# Designing a minibinder against RecX

The target is the regulatory protein RecX from Bacteroidota.

Target sequence: MTFKTRGLHFCFYHQDSEQMNAGLLISAPMKEADFEQLKKKLAKYCAWQERCSDDVNKKLINLGASKHDMEKIVKWLTDEKYINDSRFAASFARGKFNNNNWGKNRIIAELRARNLDEQIIRDALNEIEENDYLNTIKELALRKWKEIKTDDPFVKKQKTAAFLVNKGYETDLVFRILGKIE

Starting binder sequence: SKKTEKIQKELFKKFSKLENIKEAKELVKKLIKKGILSFVDTGFIEIEEGVYEYYILVKIKNSNTYAKLYEIEEGPPDPDEIFEKDDFLDALYQ

Co-folded model of the target and the binder:
């Protein structure tokens, strides 16, 4: 079904449930989509950017697909090499570290949120060069240290550490590096 | 559950006041931070040739009830206005 509309729509639903919540108001733009249309839509979605199987599942939930159709489409996309969770995780880890200065703890948390296997996550972290990782921590620490205006070096150290830990850098590693800067 | 149904009724009232996807993003961020909603996905997808759906998909926390907020527009996404899941998550963690 084609919608040509301006403004916001919303709905509530359960996947595969015949029990709808009482009083649920559904402004559904589309009923269960044709299986071949879903495959075509998801193939285009994967061509735009590297995607993992969890990304595909979430798009399919948004489109109202059944769990059965989701399994079939994910298998088809995998067999056709549109998606590969190991390839995705490696690219994600490199990109978030290199472009967003994320530490490994934050990268791990986000990959886990995408339901990736722990071995895939461990392998993806190997895409981050150890020396580059340490140098990035040092550079971020020095920059943050200079931004803090207090004269109290204890406060500067604590605020710098909190900043780095919040970006996902490991607490013990952060304090070891901060100790060398002082 | 009865708790989920109560939350859904309150969300219906709040969502009914929204005018656009930008307002929806801001409300959804607040509700996620309050622990009422869990984030599932956001982005866009071509639903018909040249017709795009821009959406936010969430769950009522600790339930199987999805909520979807969306707009439908003709024409391809503006490259300068494309939003993706990772950009939304970065803003949420700020």
């Amino acid at each position: 079904m084609t919608f040509k509309t301006r403004g916001l729509h919303f709905c509530f639903y359960h996947q595969d449930s015949e029990q709808m919540n009482a009083g649920l108001l559904i402004s559904a733009p589309m009923k269960e989509a044709d299986f071949e249309q879903l495959k075509k839509k998801l193939a285009k979605y994967c061509a735009w950017q590297e995607r993992c199987s969890d990304d595909v599942n979430k798009k399919l939930i948004n489109l109202g697909a059944s769990k059965h159709d989701m399994e079939k489409i994910v298998k088809w996309l995998t067999d056709e090499k549109y998606i590969n969770d190991s390839r995705f995780a490696a690219s994600f880890a490199r990109g978030k570290f290199n472009n967003n200065n994320w530490g490994k703890n934050r990268i791990i948390a986000e990959l886990r949120a995408r339901n990736l296997d722990e071995q895939i996550i461990r392998d993806a972290l190997n895409e981050i060069e150890e020396n580059d990782y340490l140098n990035t921590i040092k550079e971020l620490a020095l920059r943050k240290w200079k931004e803090i205006k207090t004269d109290d070096p204890f406060v500067k150290k604590q605020k710098t550490a909190a900043f780095l830990v919040n970006k996902g850098y490991e607490t013990d590693l952060v304090f070891r590096i901060l100790g060398k800067i002082e | 559950s009865k708790k989920t149904e109560k939350i859904q009724k309150e969300l219906f009232k709040k969502f009914s006041k929204l005018e656009n996807i930008k307002e929806a993003k801001e409300l959804v961020k607040k509700l996620i931070k309050k622990g009422i909603l869990s984030f599932v996905d956001t982005g866009f997808i071509e639903i018909e040739e040249g017709v795009y759906e821009y959406y936010i998909l969430v769950k009522i926390k600790n339930s199987n009830t999805y909520a979807k907020l969306y707009e439908i527009e003709e024409g391809p996404p503006d490259p300068d206005e494309i939003f993706e899941k990772d950009d939304f998550l970065d803003a949420l963690y700020q």

Every structure and binding outcome described here is a computational prediction, not a measurement.

## The binder's first helix and fourth strand

The first candidate carries L11W+F12Y+E19L, and it is predicted to bind worse than the starting design, which remains the current lead. In the binder's first helix, Trp11 keeps leucine's contact with target Phe12, while Tyr12 keeps target Phe10 but trades target Phe12 for Phe3. Binder Leu19, in a loop, reaches target Arg6. Elsewhere, binder Leu57 and Tyr66 both lose target Ile61, so the larger helix residues may disturb the fit.

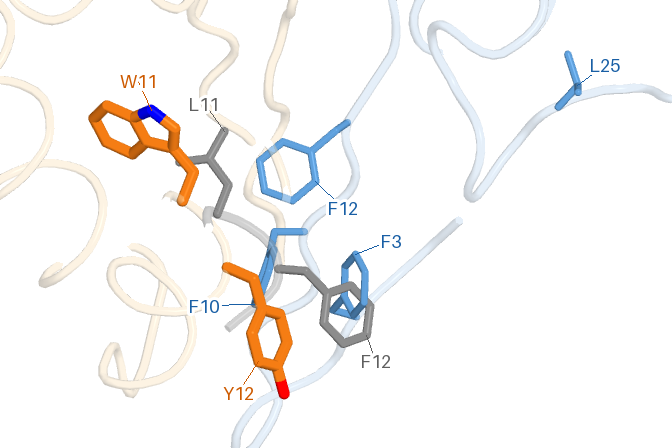
F12Y and L11W are shown near target Phe3, Phe10 and Phe12, with old side chains in gray, new ones in orange and target residues in blue. Only one of the repeated predictions is pictured each time, with dashes for its possible hydrogen bonds; a bond that most other predictions lack is treated as absent in the text.

With Y70K, the modelled interface deteriorates. Either residue at this fourth-strand position lies against target His9 and pairs with it through the backbone, although binder Phe44 now loses its backbone hydrogen bond to target Lys59. The local contacts explain little, but a flat ring may suit histidine better than a flexible, charged chain does.

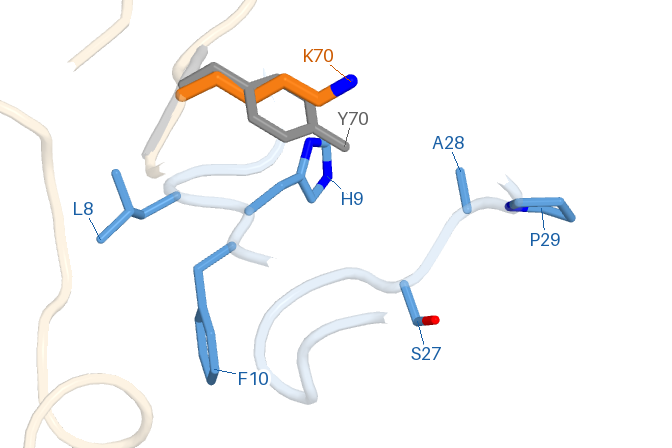
Y70K is shown with target Leu8, His9 and Phe10.

E19F+V40Y+Y66V is expected to be a weaker binder. On the binder's fourth strand, Val66 preserves backbone pairing with target Tyr13 but touches target Gln15 instead of Ile61. Binder Leu57 also loses Ile61, and binder Asp41 loses its salt bridge to target Lys59. These losses plausibly outweigh the gains, which include binder Phe19 meeting target Arg6 and a backbone hydrogen bond from binder Tyr40 to target Lys58.

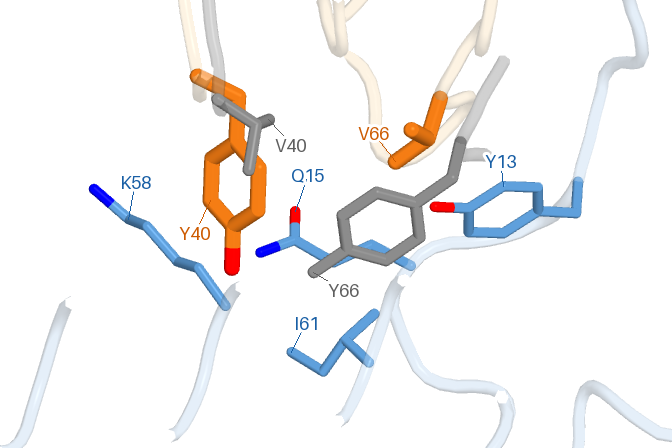
Y66V and V40Y appear with target Tyr13, Gln15, Lys58 and Ile61.

I72L leaves the modelled interaction about as strong as before and is not kept. On the fourth strand, binder Ile72 has no lasting partner, whereas Leu72 pairs its backbone with target Thr5. The hydrogen bond from binder Phe44 to target Lys59 disappears, perhaps cancelling that gain.

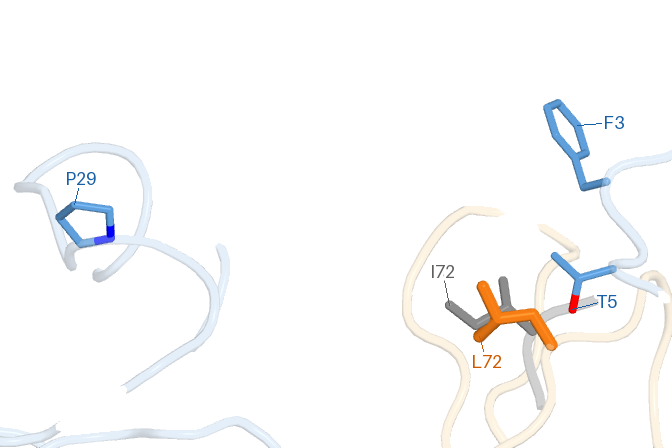
I72L is drawn with target Phe3, Thr5 and Pro29.

## The binder's second and fourth strands

F44A+I47W+E84T is less likely to bind, by the model. On the binder's second strand, Trp47 retains isoleucine's backbone bond to target Lys41 and adds packing against target Met30, Lys41 and Leu63. Binder Ala44, however, lacks the ring that rested on target Trp48, and this may cost more than tryptophan adds. The loop edit E84T removes only a glancing contact with target Gln49.

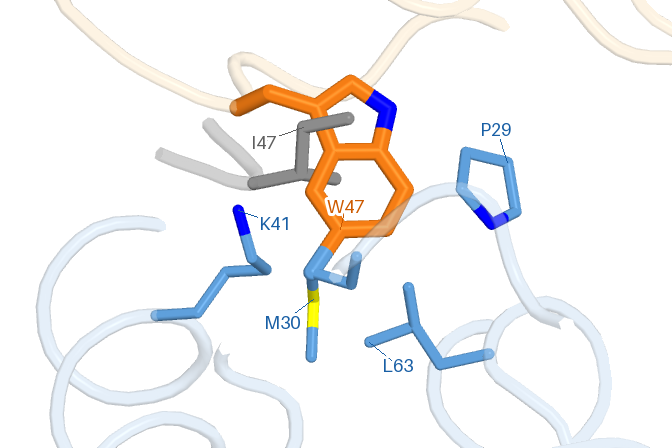
I47W is shown among target Pro29, Met30, Lys41 and Leu63.

With S16I+T65H+K68F, the modelled interface deteriorates sharply. The binder can no longer be placed reliably, so only the old contacts offer clues. In the current lead, binder Ser16 merely grazes target Phe10, but binder Thr65 hydrogen-bonds to target His14, and binder Lys68 to both the side chain and backbone of target Asn62. A phenylalanine side chain cannot donate such bonds, which is one possible cause.

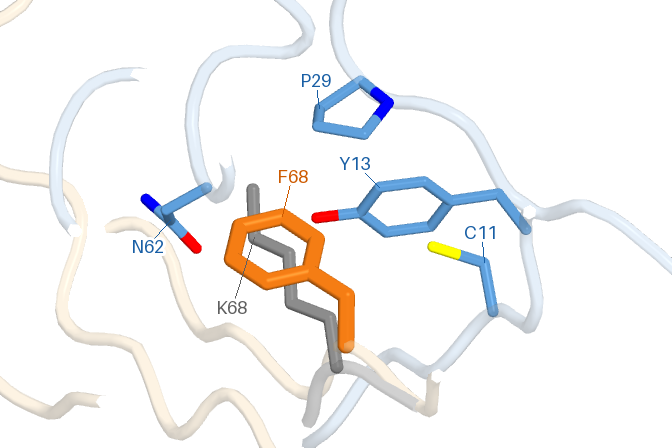
K68F is overlaid on the earlier design's pose, beside target Cys11, Tyr13 and Asn62.

L69N is predicted to bind better, and this candidate becomes the current lead. On the fourth strand, binder Leu69 sits against target Leu8 and Phe10, whereas Asn69 only brushes those residues and target His9. Its binder neighbor Tyr70 gains contact with Phe10. Less hydrophobic packing is not an obvious advantage, so the contacts do not fully explain the result; the smaller residue may let the strands settle together more easily.

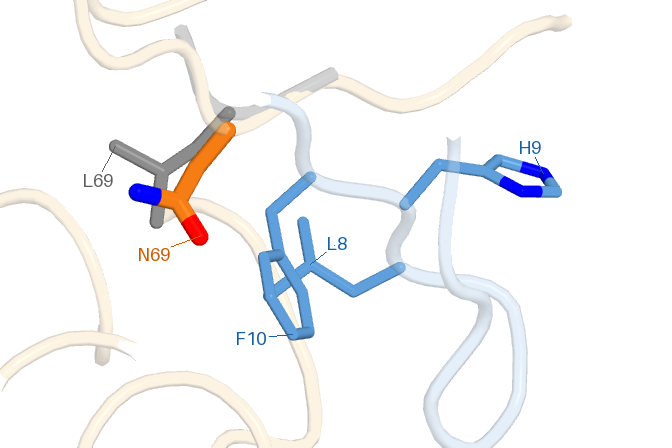
L69N appears beside target Leu8, His9 and Phe10.

T65N+N69E+E71K is far less likely to bind, by the model, and its placement is uncertain. All three edits fall on the binder's fourth strand. In the current lead, binder Thr65 meets target Phe12 and His14, and binder Glu71 lies against target Leu8. Disturbing these contacts, or putting a charge at binder position 69 near target Leu8 and Phe10, could be responsible.

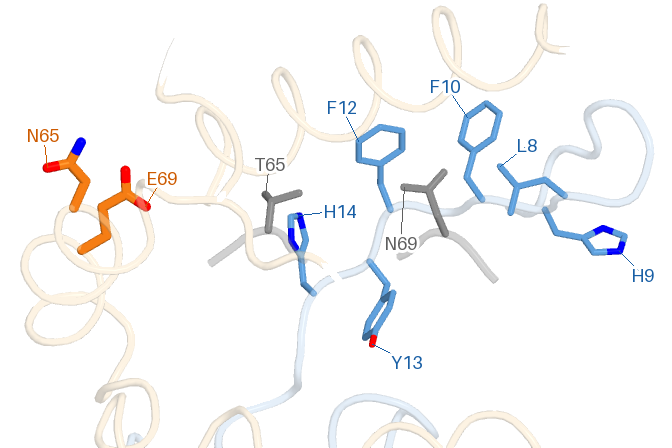
T65N and N69E are superimposed on the earlier design's pose, with target Leu8, Phe10, Phe12 and His14.

## The loop after the binder's first helix, and the third strand

E19Q makes little difference to predicted binding and is not carried forward. In the current lead, binder Glu19 forms a salt bridge with target Arg6. Glutamine has a similar shape and keeps the contact without the charge, suggesting that this ion pair contributes little.

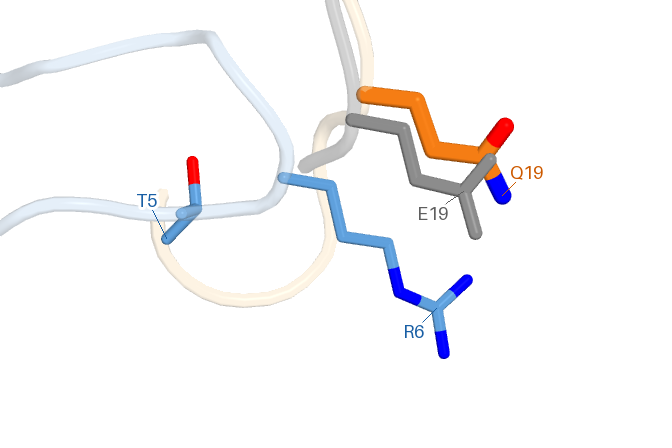
E19Q is shown next to target Thr5 and Arg6.

The modelled interaction gets much weaker with E19A+L57I+L89M. On the third strand, binder Leu57 nestles against target Tyr13, Ile61 and Asn62, while Ile57 only skims target Tyr13 and Met20. Binder Ala19 gives up target Arg6, and Met89 in the binder's third helix finds no stable partner. The whole binder shifts, and its Asp41 loses target Lys58 and Lys59. Isoleucine branches closer to the backbone than leucine and may fit poorly, though its effect is not isolated.

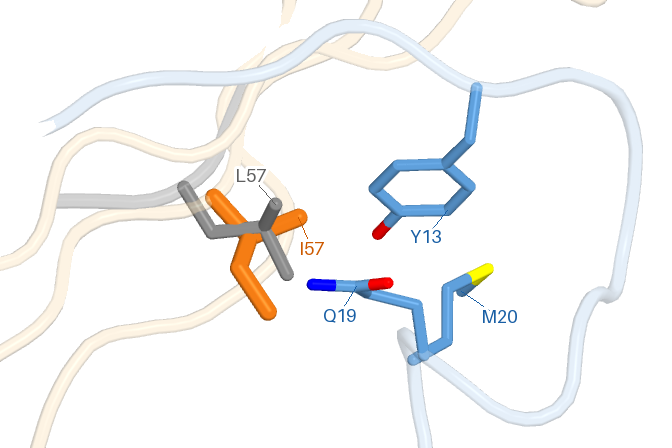
L57I is shown with target Tyr13, Gln19 and Met20, with the old binder overlaid on the new pose.

L57Q+E71I+D90K is expected to be a far weaker binder, and no dependable arrangement of the complex emerges. Glutamine brings a polar amide to the hydrophobic patch at target Tyr13 and Ile61, and E71I alters a contact with target Leu8. In the binder's third helix, D90K replaces the salt-bridge partner of target Arg106 with a like charge. Any of these could contribute.

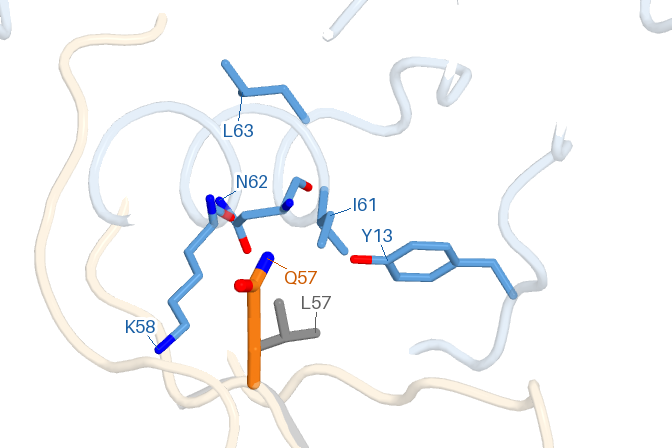
L57Q is placed on the earlier design's pose, among target Tyr13, Ile61 and Asn62.

With A24N+T42S+Y55S, the modelled interface improves, and all three edits join L69N in the current lead. Binder positions 24 and 42 remain in only faint contact with target Leu8 and Lys59, respectively. On the third strand, binder Tyr55 lies against target Lys59 and Asn62 and hydrogen-bonds to the lysine, whereas Ser55 bonds to Asn62.

Binder Asp41 gains its own hydrogen bond to Asn62 and packing against Lys59, while binder Glu53 and Phe44 lose their hydrogen bonds to the target. Removing the bulky ring may allow a better polar network, but no single edit can be credited.

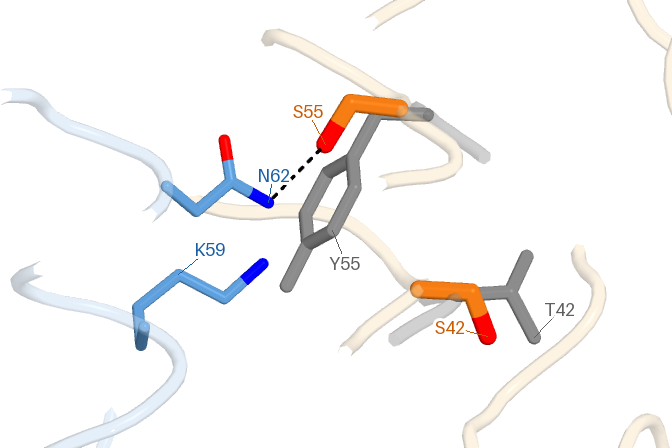
Y55S and T42S are drawn with target Lys59 and Asn62.

## Around the target's His9 to Tyr13 strand

F12G+I21T+Y70R is predicted to bind worse than the current lead. Glycine removes the binder ring that covers target Phe10 and Phe12, and it also tends to destabilize helices. Thr21, in the binder's second helix, loses target Leu8. Binder Arg70 holds neither tyrosine's contact with target Thr2 nor its pairing with target His9. New contacts at target Trp48 apparently do not compensate.

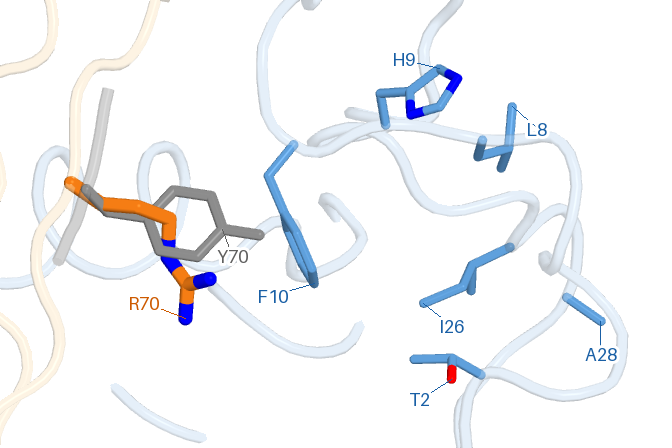
Y70R appears with target Thr2, Leu8, His9 and Phe10.

For Y66Q+P77Y+D90M, the modelled interaction gets far weaker, leaving the binder without a trustworthy position. Binder Pro77, in a loop, has no regular contact to lose. The other edits remove the ring that lies against target Tyr13 and Ile61 and the charge that pairs with target Arg106. Both losses are plausible causes, although replacing proline could also change the loop.

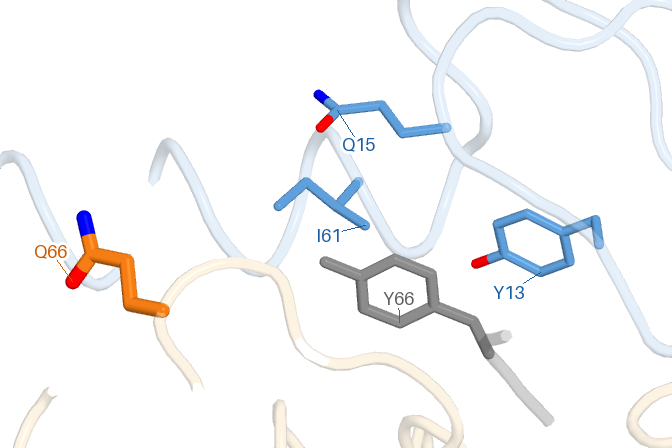
Y66Q is overlaid on the earlier design's pose, near target Tyr13, Gln15 and Ile61.

V40S+F44W+Y70R makes the modelled interface deteriorate. On the binder's first strand, Ser40 retains little of valine's contact with target Lys58, while binder Trp44 still meets target Trp48. Binder Arg70 keeps the pairing with target His9 this time but again loses target Thr2, and binder Phe15 loses target Phe12. Together with Y70K, this suggests that position 70 prefers tyrosine to a long basic side chain.

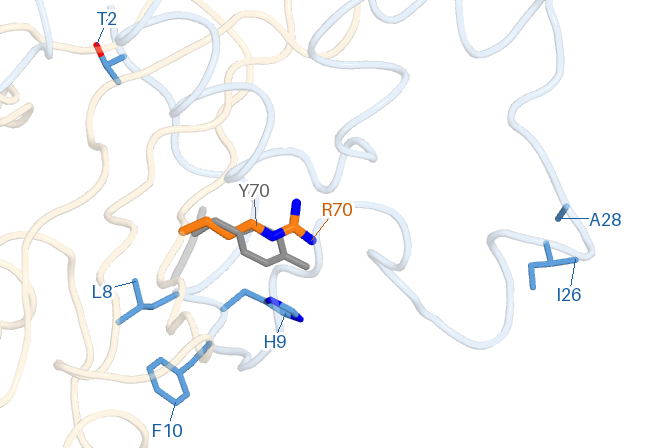
Y70R is shown in this candidate with target Thr2, His9 and Phe10.

F12Y+E46K+I72L is much less likely to bind, by the model. On the second strand, binder Glu46 forms a salt bridge with target Lys44; Lys46 loses it and brings a positive charge near target Lys41. Binder Tyr12 again keeps target Phe10 but loses target Phe12, and binder Phe15 and Leu18 lose target Phe12 and Leu8, respectively. Binder Leu72 has no lasting contact and was neutral alone in the starting design, so the charge reversal and the added hydroxyl are likelier causes.

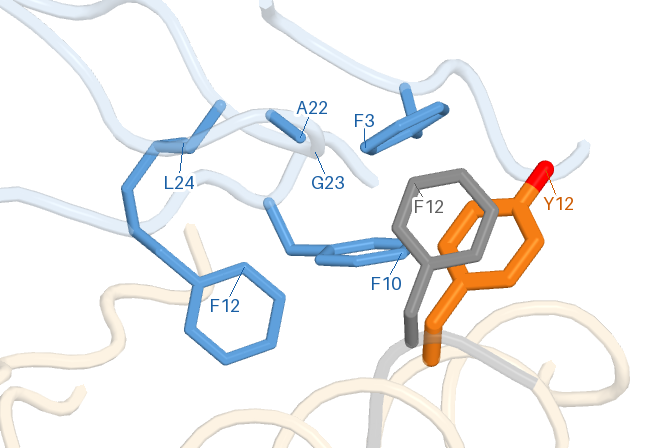
F12Y is drawn among target Phe3, Phe10 and Phe12.

Q8D+L11I+K68S is predicted to bind far worse. In the binder's first helix, Asp8 and Ile11 both lose the contact their predecessors make with target Phe12. Binder Ser68 still hydrogen-bonds to target Asn62, but its backbone pairs with target His9 instead of Cys11, while binder Tyr70 pairs with target Gly7. The strand pairing thus appears to slip by two residues, which could explain why binder Leu18 and Ile21 also lose target Leu8.

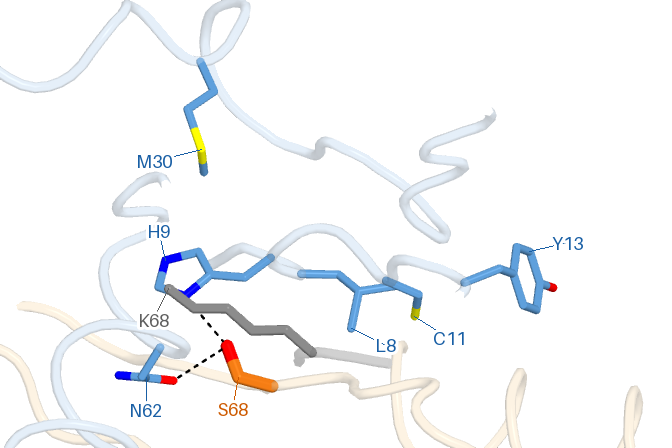
K68S is shown with target His9, Cys11, Tyr13 and Asn62.

## The whole interface

The best design overall carries A24N+T42S+Y55S+L69N. It is expected to be a much stronger binder than the starting design, and its interface is predicted with confidence.

Final binder sequence: SKKTEKIQKELFKKFSKLENIKENKELVKKLIKKGILSFVDSGFIEIEEGVYEYSILVKIKNSNTYAKNYEIEEGPPDPDEIFEKDDFLDALYQ

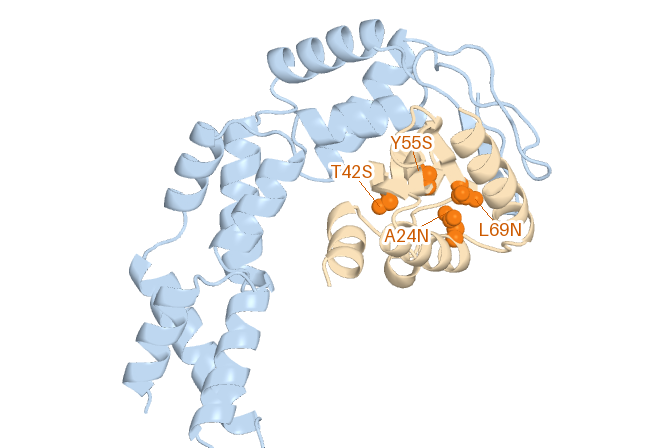
The final complex has the target in pale blue and the binder in pale orange, with side chains that differ from the start as orange spheres.

The predictions favor a binder whose Tyr66, Lys68 and Tyr70 pair through the backbone with target Tyr13, Cys11 and His9. Alongside this strand, hydrophobic binder residues Leu11, Phe12, Phe15, Leu18 and Ile21 cover target Leu8, Phe10 and Phe12. Binder Leu57 and Tyr66 supply nonpolar surface for target Tyr13 and Ile61, and a ring at binder position 44 meets target Trp48.

Among polar residues, the models favor asparagine over leucine at binder position 69, and hydrogen bonds to target Asn62 from binder Asp41, Lys68 and a small Ser55. Acidic binder residues at 41, 46, 86 and 90 complement target Lys59, Lys44, Lys96 with Arg114, and Arg106, respectively.

The predictions argue against basic residues at binder positions 46, 70 and 90, against removing the rings at 12, 44 and 66, and against replacing Leu57 or Lys68. Even tyrosine at position 12 appears unfavorable. Apart from Y70K, these warnings come from combined edits, so each remains an inference.